The target was PTS lactose/cellobiose transporter subunit IIA, from Clostridia.

Target sequence: MEDMELICLQIISNAGEARSESMAALAAARNSRFDEAGEHLAAAGEKMKEAHHVHTRLITMDASGELDKIGLIMIHSEDIMMGAEITLALAREMVEMYKSRA

Starting minibinder sequence: MTKEELEEILADFVFAAASSTRAFRAFVAELKKYLTDEQVREVKNEIIETFTNLNPNEPSMTQARKVAKFVVKLLKENN

Co-folded model of the target and the binder:
């Protein structure tokens, strides 16, 4: 497996976990388990950090001229990462909304 | 346009560049119209360093704004 493909799979994995933790935070908050929601948001943030950390390897490769073609797996990994970013941003706001209704 | 409005616009571009290699290439190409080669390298390095070491307790957009302020500083140096 080439280094670029491994990087993309790591992005997908970490971003997927960030999205999953974001949704778990919403589920916990919906049930008024706000300490658990906070733990899930923190875990989502850590996975989002890891996704970006791995992704900067692609940016570094591109900046040094080492990245030739932008293929489907790279585009998909970046789409998944952006989806996770949006989901986490909304989850943070919605958890606060659940708290305000309690 | 205020400095804060410019920073917000640039923060959106920085965030896109940090999240997409296609956007990264486009952003670099645009920066070359206004910045020296050395300044462009500084921006590329700032994006990489910032997004390699994100604070997981802050929105990623907060980090993009930090880089955007750096870009504004460089743009002012060339005036």

All structures and binding outcomes described here were predicted by computer, and none was measured.

## Variant 1: Position 54

The starting design served as the first reference. The edit changed leucine 54 to tryptophan in a binder loop, where the leucine lay against target His52. Predicted binding was weaker, and the edit was dropped. The variant could not be placed reliably on the target, so there were no new contacts to explain the result.

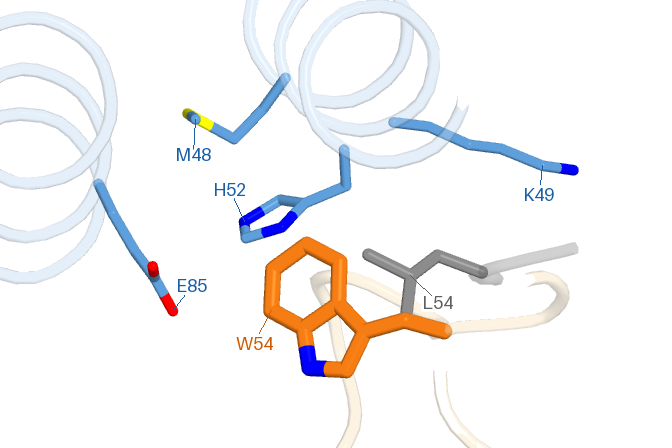
Leucine 54 to tryptophan, with the old side chain in gray, the new one in orange, and target Met48, Lys49, His52 and Glu85 in blue. The close-ups each come from a single predicted structure, whose polar contacts are dashed; some don't hold up in repeat predictions, and the text doesn't count them.

## Variant 2: Position 51

In the binder's third helix, another residue resting on target His52 was edited: phenylalanine 51 to serine. The variant ranked lower, so Phe51 stayed. No dependable complex emerged, but a small polar side chain probably could not replace the packing of an aromatic ring.

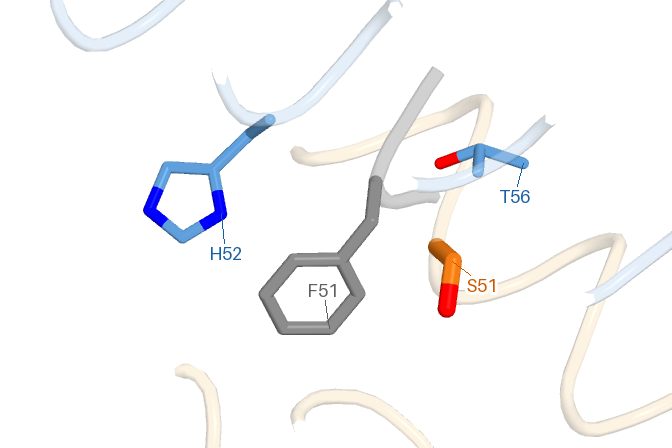
Phenylalanine 51 to serine, beside target His52 and Thr56.

## Variant 3: Position 19

This edit changed serine 19 to histidine in the binder's first helix. The serine only grazed target His52, His55, Glu78, Met81 and Met82. Predicted affinity rose, and the variant became the reference.

His19 packed against target His52, Met81, Met82 and Glu85 and formed a hydrogen bond with Glu85, although binder Phe24 lost touch with target Ala63. The ring probably filled space that serine had left open, offering a flat face to the methionines and a polar nitrogen to the carboxylate.

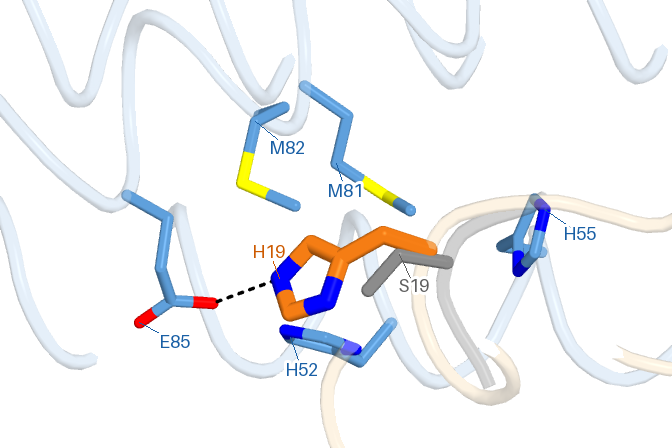
Serine 19 to histidine, among target His52, His55, Met81, Met82 and Glu85.

## Variant 4: Position 48

Changing isoleucine 48 to valine shortened a side chain on the binder's third helix that leaned on target Ile59. The ranking was essentially unchanged, and the reference kept Ile48. Valine only brushed target Thr56, Ile59 and Thr60, which suggested that looser packing was tolerable with a branched, nonpolar residue still in place.

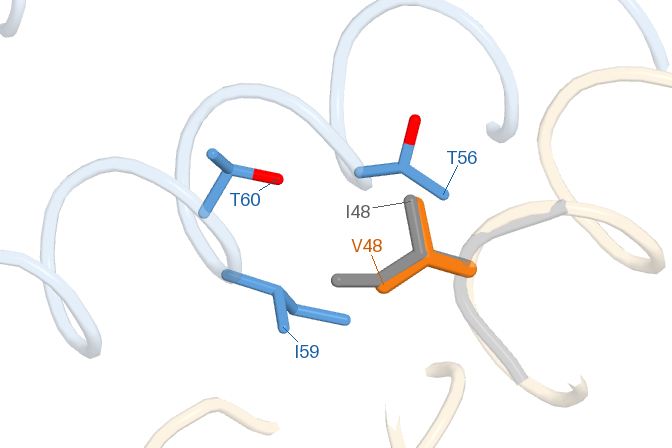
Isoleucine 48 to valine, near target Thr56, Ile59 and Thr60.

## Variant 5: Position 51

The edit of phenylalanine 51 to leucine replaced the binder ring beside target His52 with an aliphatic group. It was computed to be unfavorable and was not kept. The binding geometry was uncertain, but the result suggested that hydrophobicity alone was insufficient, and that the ring's size or flat shape mattered.

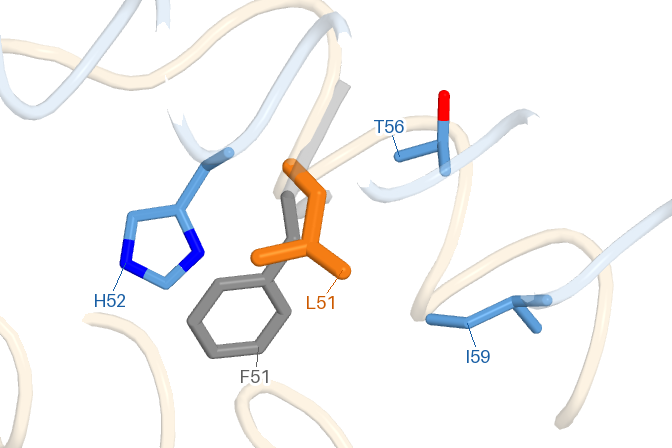
Phenylalanine 51 to leucine, with target His52, Thr56 and Ile59.

## Variant 6: Position 18

This variant changed alanine 18 to glycine in the binder's first helix, where the alanine had a backbone hydrogen bond with target His55. The edit was expected to hurt, so alanine remained. No trustworthy placement was found. Glycine can make the same backbone bonds, so the cost may have come from a more flexible helix or the missing methyl group.

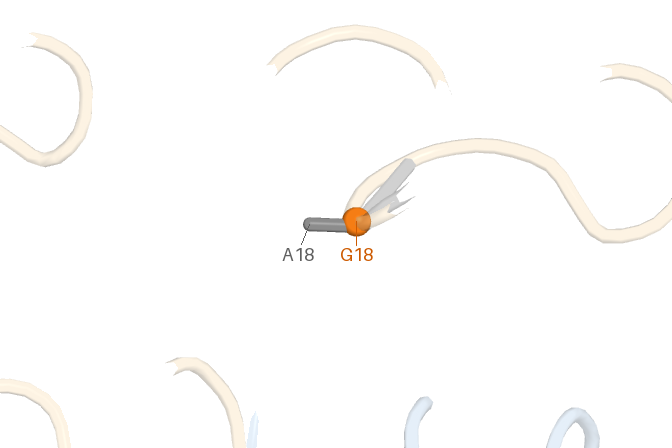
Alanine 18 to glycine, with no target residue close enough to draw.

## Variant 7: Position 51

Next came phenylalanine 51 to threonine, at the binder's ring contact with target His52. Predicted affinity fell sharply, and the reference stood. The complex was too uncertain to interpret. Threonine is small and branches close to the backbone, so it may have both left a gap and suited the helix poorly.

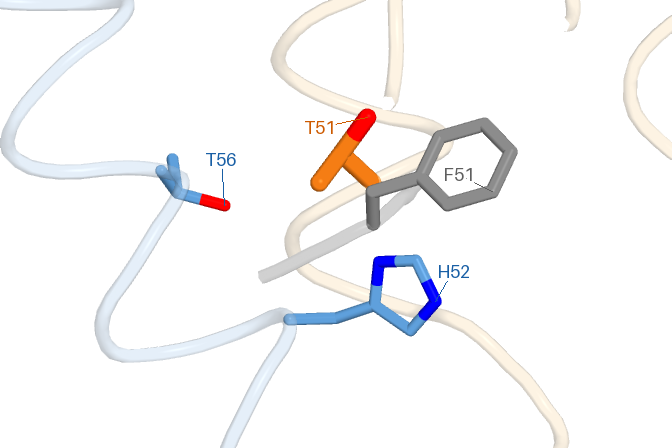
Phenylalanine 51 to threonine, next to target His52 and Thr56.

## Variant 8: Position 51

Changing phenylalanine 51 to asparagine put an amide where the binder's ring had met target His52. This variant ranked far lower and was set aside. It too lacked a reliable bound structure, but the outcome fit the idea that this position needed a large nonpolar ring.

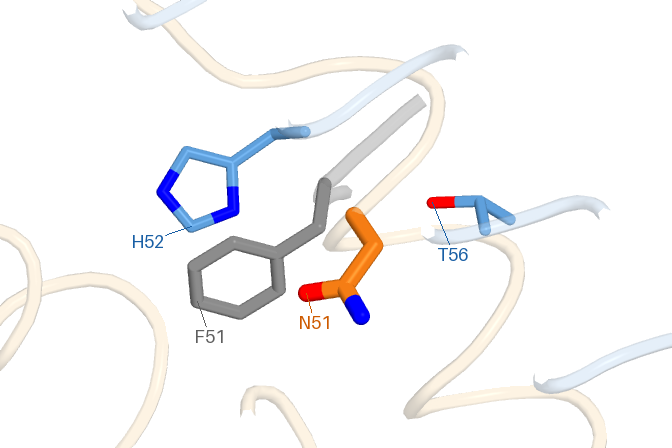
Phenylalanine 51 to asparagine, alongside target His52 and Thr56.

## Variant 9: Position 54

The edit of leucine 54 to tryptophan returned, now in a binder carrying His19. The loop leucine still rested on target His52. Predicted binding was stronger, and Trp54 joined the reference.

The broad indole spread across target Met48, Lys49 and His52, probably burying more surface than leucine had. Binder Phe24 and Lys44 gained contact with target Ala63, while binder Phe51 and Pro56 lost their packing against target His52 and Glu46, respectively. Only His19 distinguished this design from variant 1, so the effect of tryptophan depended on it. Both residues touched target His52, and the binder's histidine may have helped settle that region into an arrangement that accommodated the indole.

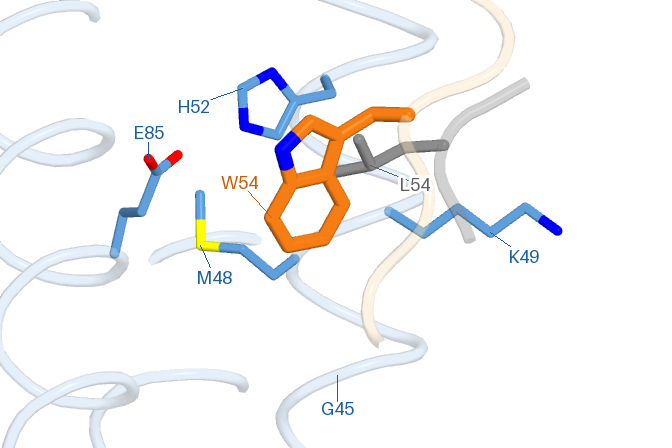
Leucine 54 to tryptophan, with target Gly45, Met48, Lys49, His52 and Glu85.

## Variant 10: Position 15

In the binder's first helix, the edit of phenylalanine 15 to asparagine replaced a ring lying against target Met82. It was computed to be strongly unfavorable, and Phe15 was retained. The new contacts could not be established. Methionine packs well against aromatic rings, and a short polar amide was probably a poor substitute.

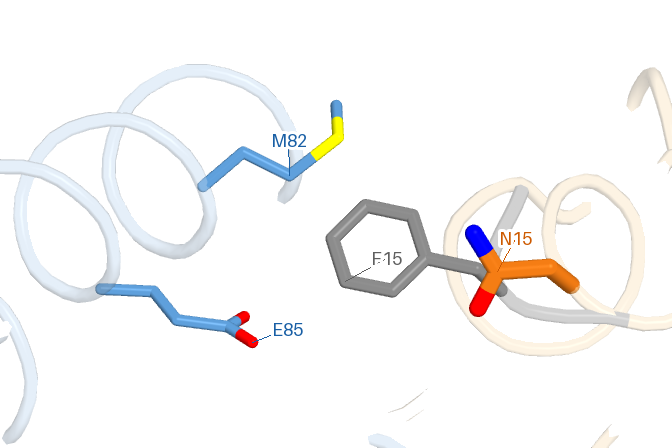
Phenylalanine 15 to asparagine, near target Met82 and Glu85.

## Variant 11: Position 21

This edit changed threonine 21 to isoleucine in the binder's second helix. The threonine touched target Ile70 and Met74 and had both side-chain and backbone hydrogen bonds with target Glu78. The variant ranked higher and became the reference.

Ile21 kept the backbone bond and the existing packing, and also reached target Leu58, Ile59, Asp62 and Leu67. This patch was mostly hydrophobic, so filling it more completely seemed to outweigh the loss of the hydroxyl's hydrogen bond.

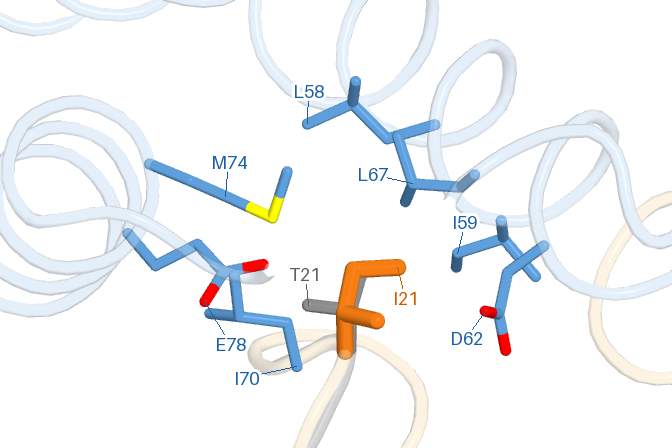
Threonine 21 to isoleucine, among target Leu58, Ile59, Asp62, Leu67, Ile70, Met74 and Glu78.

## Variant 12: Position 57

Changing asparagine 57 to aspartate put a negative charge on a binder loop residue that skimmed target Arg92. Predicted affinity stayed about level, and the edit was not adopted. Asp57 made no persistent contact with the target, so a nearby opposite charge was apparently not enough to produce a salt bridge.

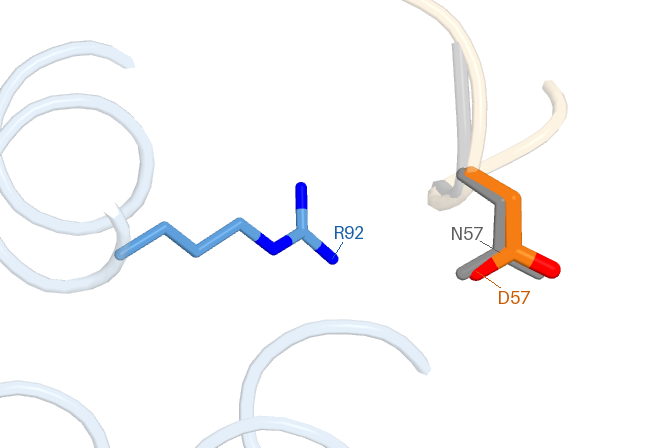
Asparagine 57 to aspartate, near target Arg92.

## Variant 13: Position 13

The edit of phenylalanine 13 to lysine fell in the binder's first helix, at a residue with no lasting target contact. It was expected to help, and Lys13 entered the reference. The lysine did not engage the target either, so contacts did not explain the gain. If this position faced solvent, a charged, helix-friendly side chain may have suited it better.

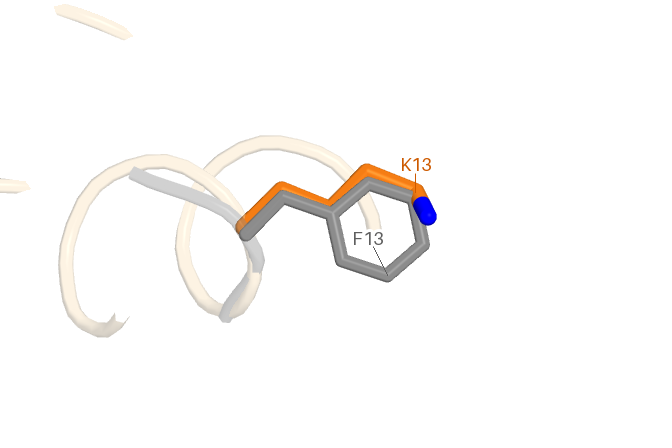
Phenylalanine 13 to lysine, with no target residue near enough to show.

## Variant 14: Position 52

This variant changed threonine 52 to histidine in the binder's third helix. The threonine sat against target His53 and Thr56, with a hydrogen bond to the latter. Predicted binding was much the same, so threonine stayed. The new histidine touched and hydrogen-bonded to both target residues. An added polar bond can be offset by the cost of shedding water, which may have happened here.

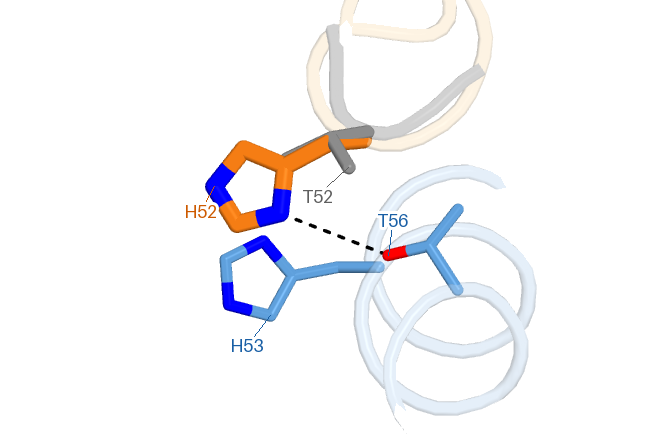
Threonine 52 to histidine, beside target His53 and Thr56.

## Variant 15: Position 48

The next edit was isoleucine 48 to serine, at a binder residue that now packed against target Ile59 and Thr60. Predicted binding was much weaker, and Ile48 was kept.

Serine made only glancing contact with target Thr56, Ile59 and Thr60, and binder Thr52 lost its packing and hydrogen bond with target Thr56. Valine had made similarly light contact in an earlier reference without a clear penalty. The likely problem was therefore the loss of nonpolar bulk, with effects reaching the next helical turn.

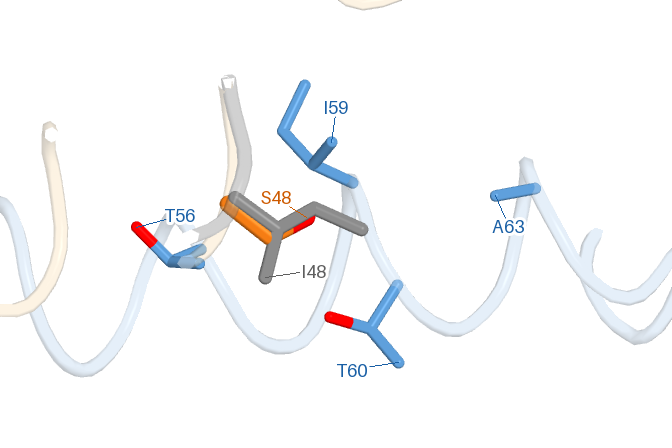
Isoleucine 48 to serine, with target Thr56, Ile59, Thr60 and Ala63.

## Variant 16: Position 51

The edit of phenylalanine 51 to threonine was repeated in the current reference, where the binder's ring only lightly touched target His52, His53 and Thr56. Predicted affinity fell, and Phe51 remained.

Thr51 formed backbone and side-chain hydrogen bonds with target Thr56. Binder Trp54 gained hydrogen bonds to target His52 and Glu85 and packed against the latter. However, binder Ala18 lost its bond to target His55, and binder Thr52 lost its packing on target His53 and its bond to target Thr56. Such widespread changes suggested that the ring helped position the binder's helices, a role consistent with every substitution tried here.

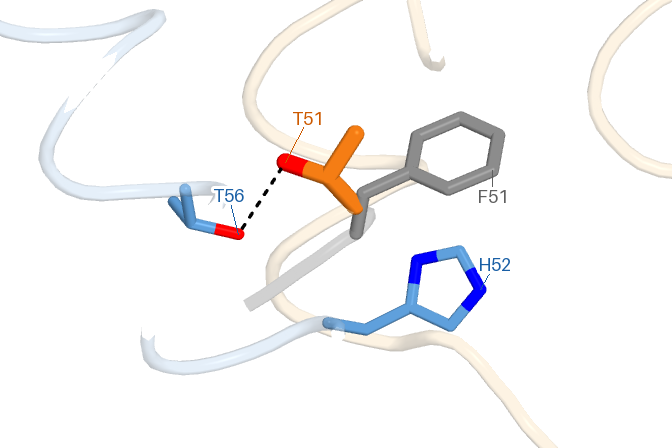
Phenylalanine 51 to threonine, shown with target His52 and Thr56.

## Variant 17: Position 25

This edit changed arginine 25 to histidine in the binder's second helix. The arginine lay against target Asp62 and Ile70, formed a salt bridge with Asp62, and hydrogen-bonded to the backbone of target Leu67 and Asp68. The variant ranked lower and was discarded.

His25 had only packing and a hydrogen bond with target Asp62, while binder Phe24 and Ile48 lost contact with target Ala63 and Thr60, respectively. Shorter and mostly neutral, histidine probably lacked the reach and charge to hold both the acid and the target's loop.

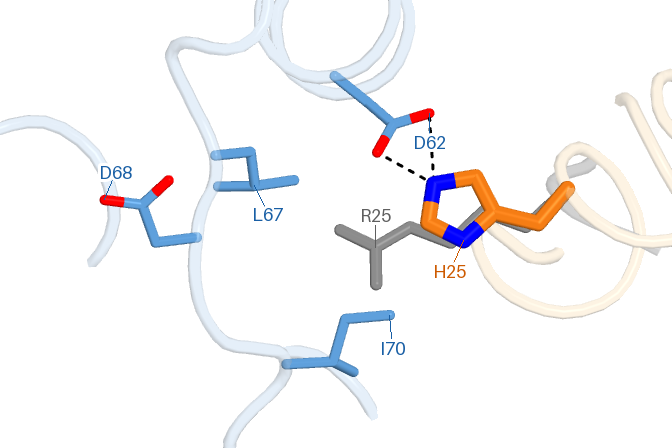
Arginine 25 to histidine, near target Asp62, Leu67, Asp68 and Ile70.

## Variant 18: Position 60

In the binder's fourth helix, the edit of serine 60 to histidine enlarged a residue that hydrogen-bonded to target Glu85. It was computed to be highly unfavorable, and Ser60 stayed. The histidine packed against and hydrogen-bonded to target His52 and Glu85, so its contacts did not account for the drop. It may have crowded a region already occupied by binder His19 and Trp54.

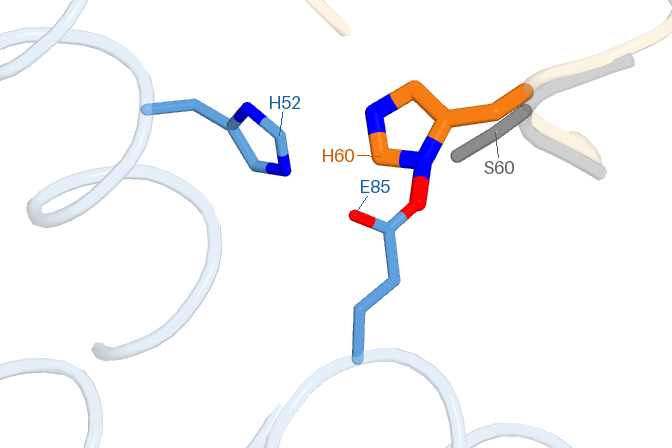
Serine 60 to histidine, beside target His52 and Glu85.

## The final design

The best design was variant 13, which ranked far above the start and had a confidently predicted interface. It carried phenylalanine 13 to lysine, serine 19 to histidine, threonine 21 to isoleucine and leucine 54 to tryptophan.

Final sequence: MTKEELEEILADKVFAAAHSIRAFRAFVAELKKYLTDEQVREVKNEIIETFTNWNPNEPSMTQARKVAKFVVKLLKENN

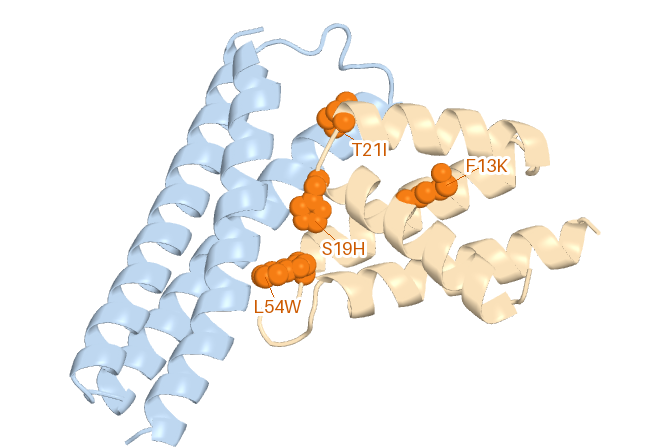
The whole final complex, with the target in pale blue, the binder in pale orange, and side chains that differ from the start as orange spheres.

## What this target wanted from a binder

The predictions favored side chains that filled the target's nonpolar patches: an aromatic ring at binder position 15 against target Met82, and a branched hydrophobe at 21 among target Leu58, Ile59, Leu67, Ile70 and Met74. Histidine at 19 suited the mixed surface of target His52, Met81, Met82 and Glu85. Tryptophan at 54 covered target Met48, Lys49 and His52, but was favored only with His19 present. Position 48 accepted isoleucine or valine near target Ile59.

Among the binder's polar residues, the predictions preferred a long, positive arginine at 25 for target Asp62 and the adjoining loop, and a small serine at 60 for target Glu85. Position 52 accepted threonine or histidine, and lysine outranked phenylalanine at 13, outside the interface.

The predictions argued against small polar residues at binder positions 15 and 48, glycine at 18, and histidine at 25 or 60. They also favored keeping the ring of Phe51 over every replacement tried, even when it hardly reached the target and its substitute offered new hydrogen bonds.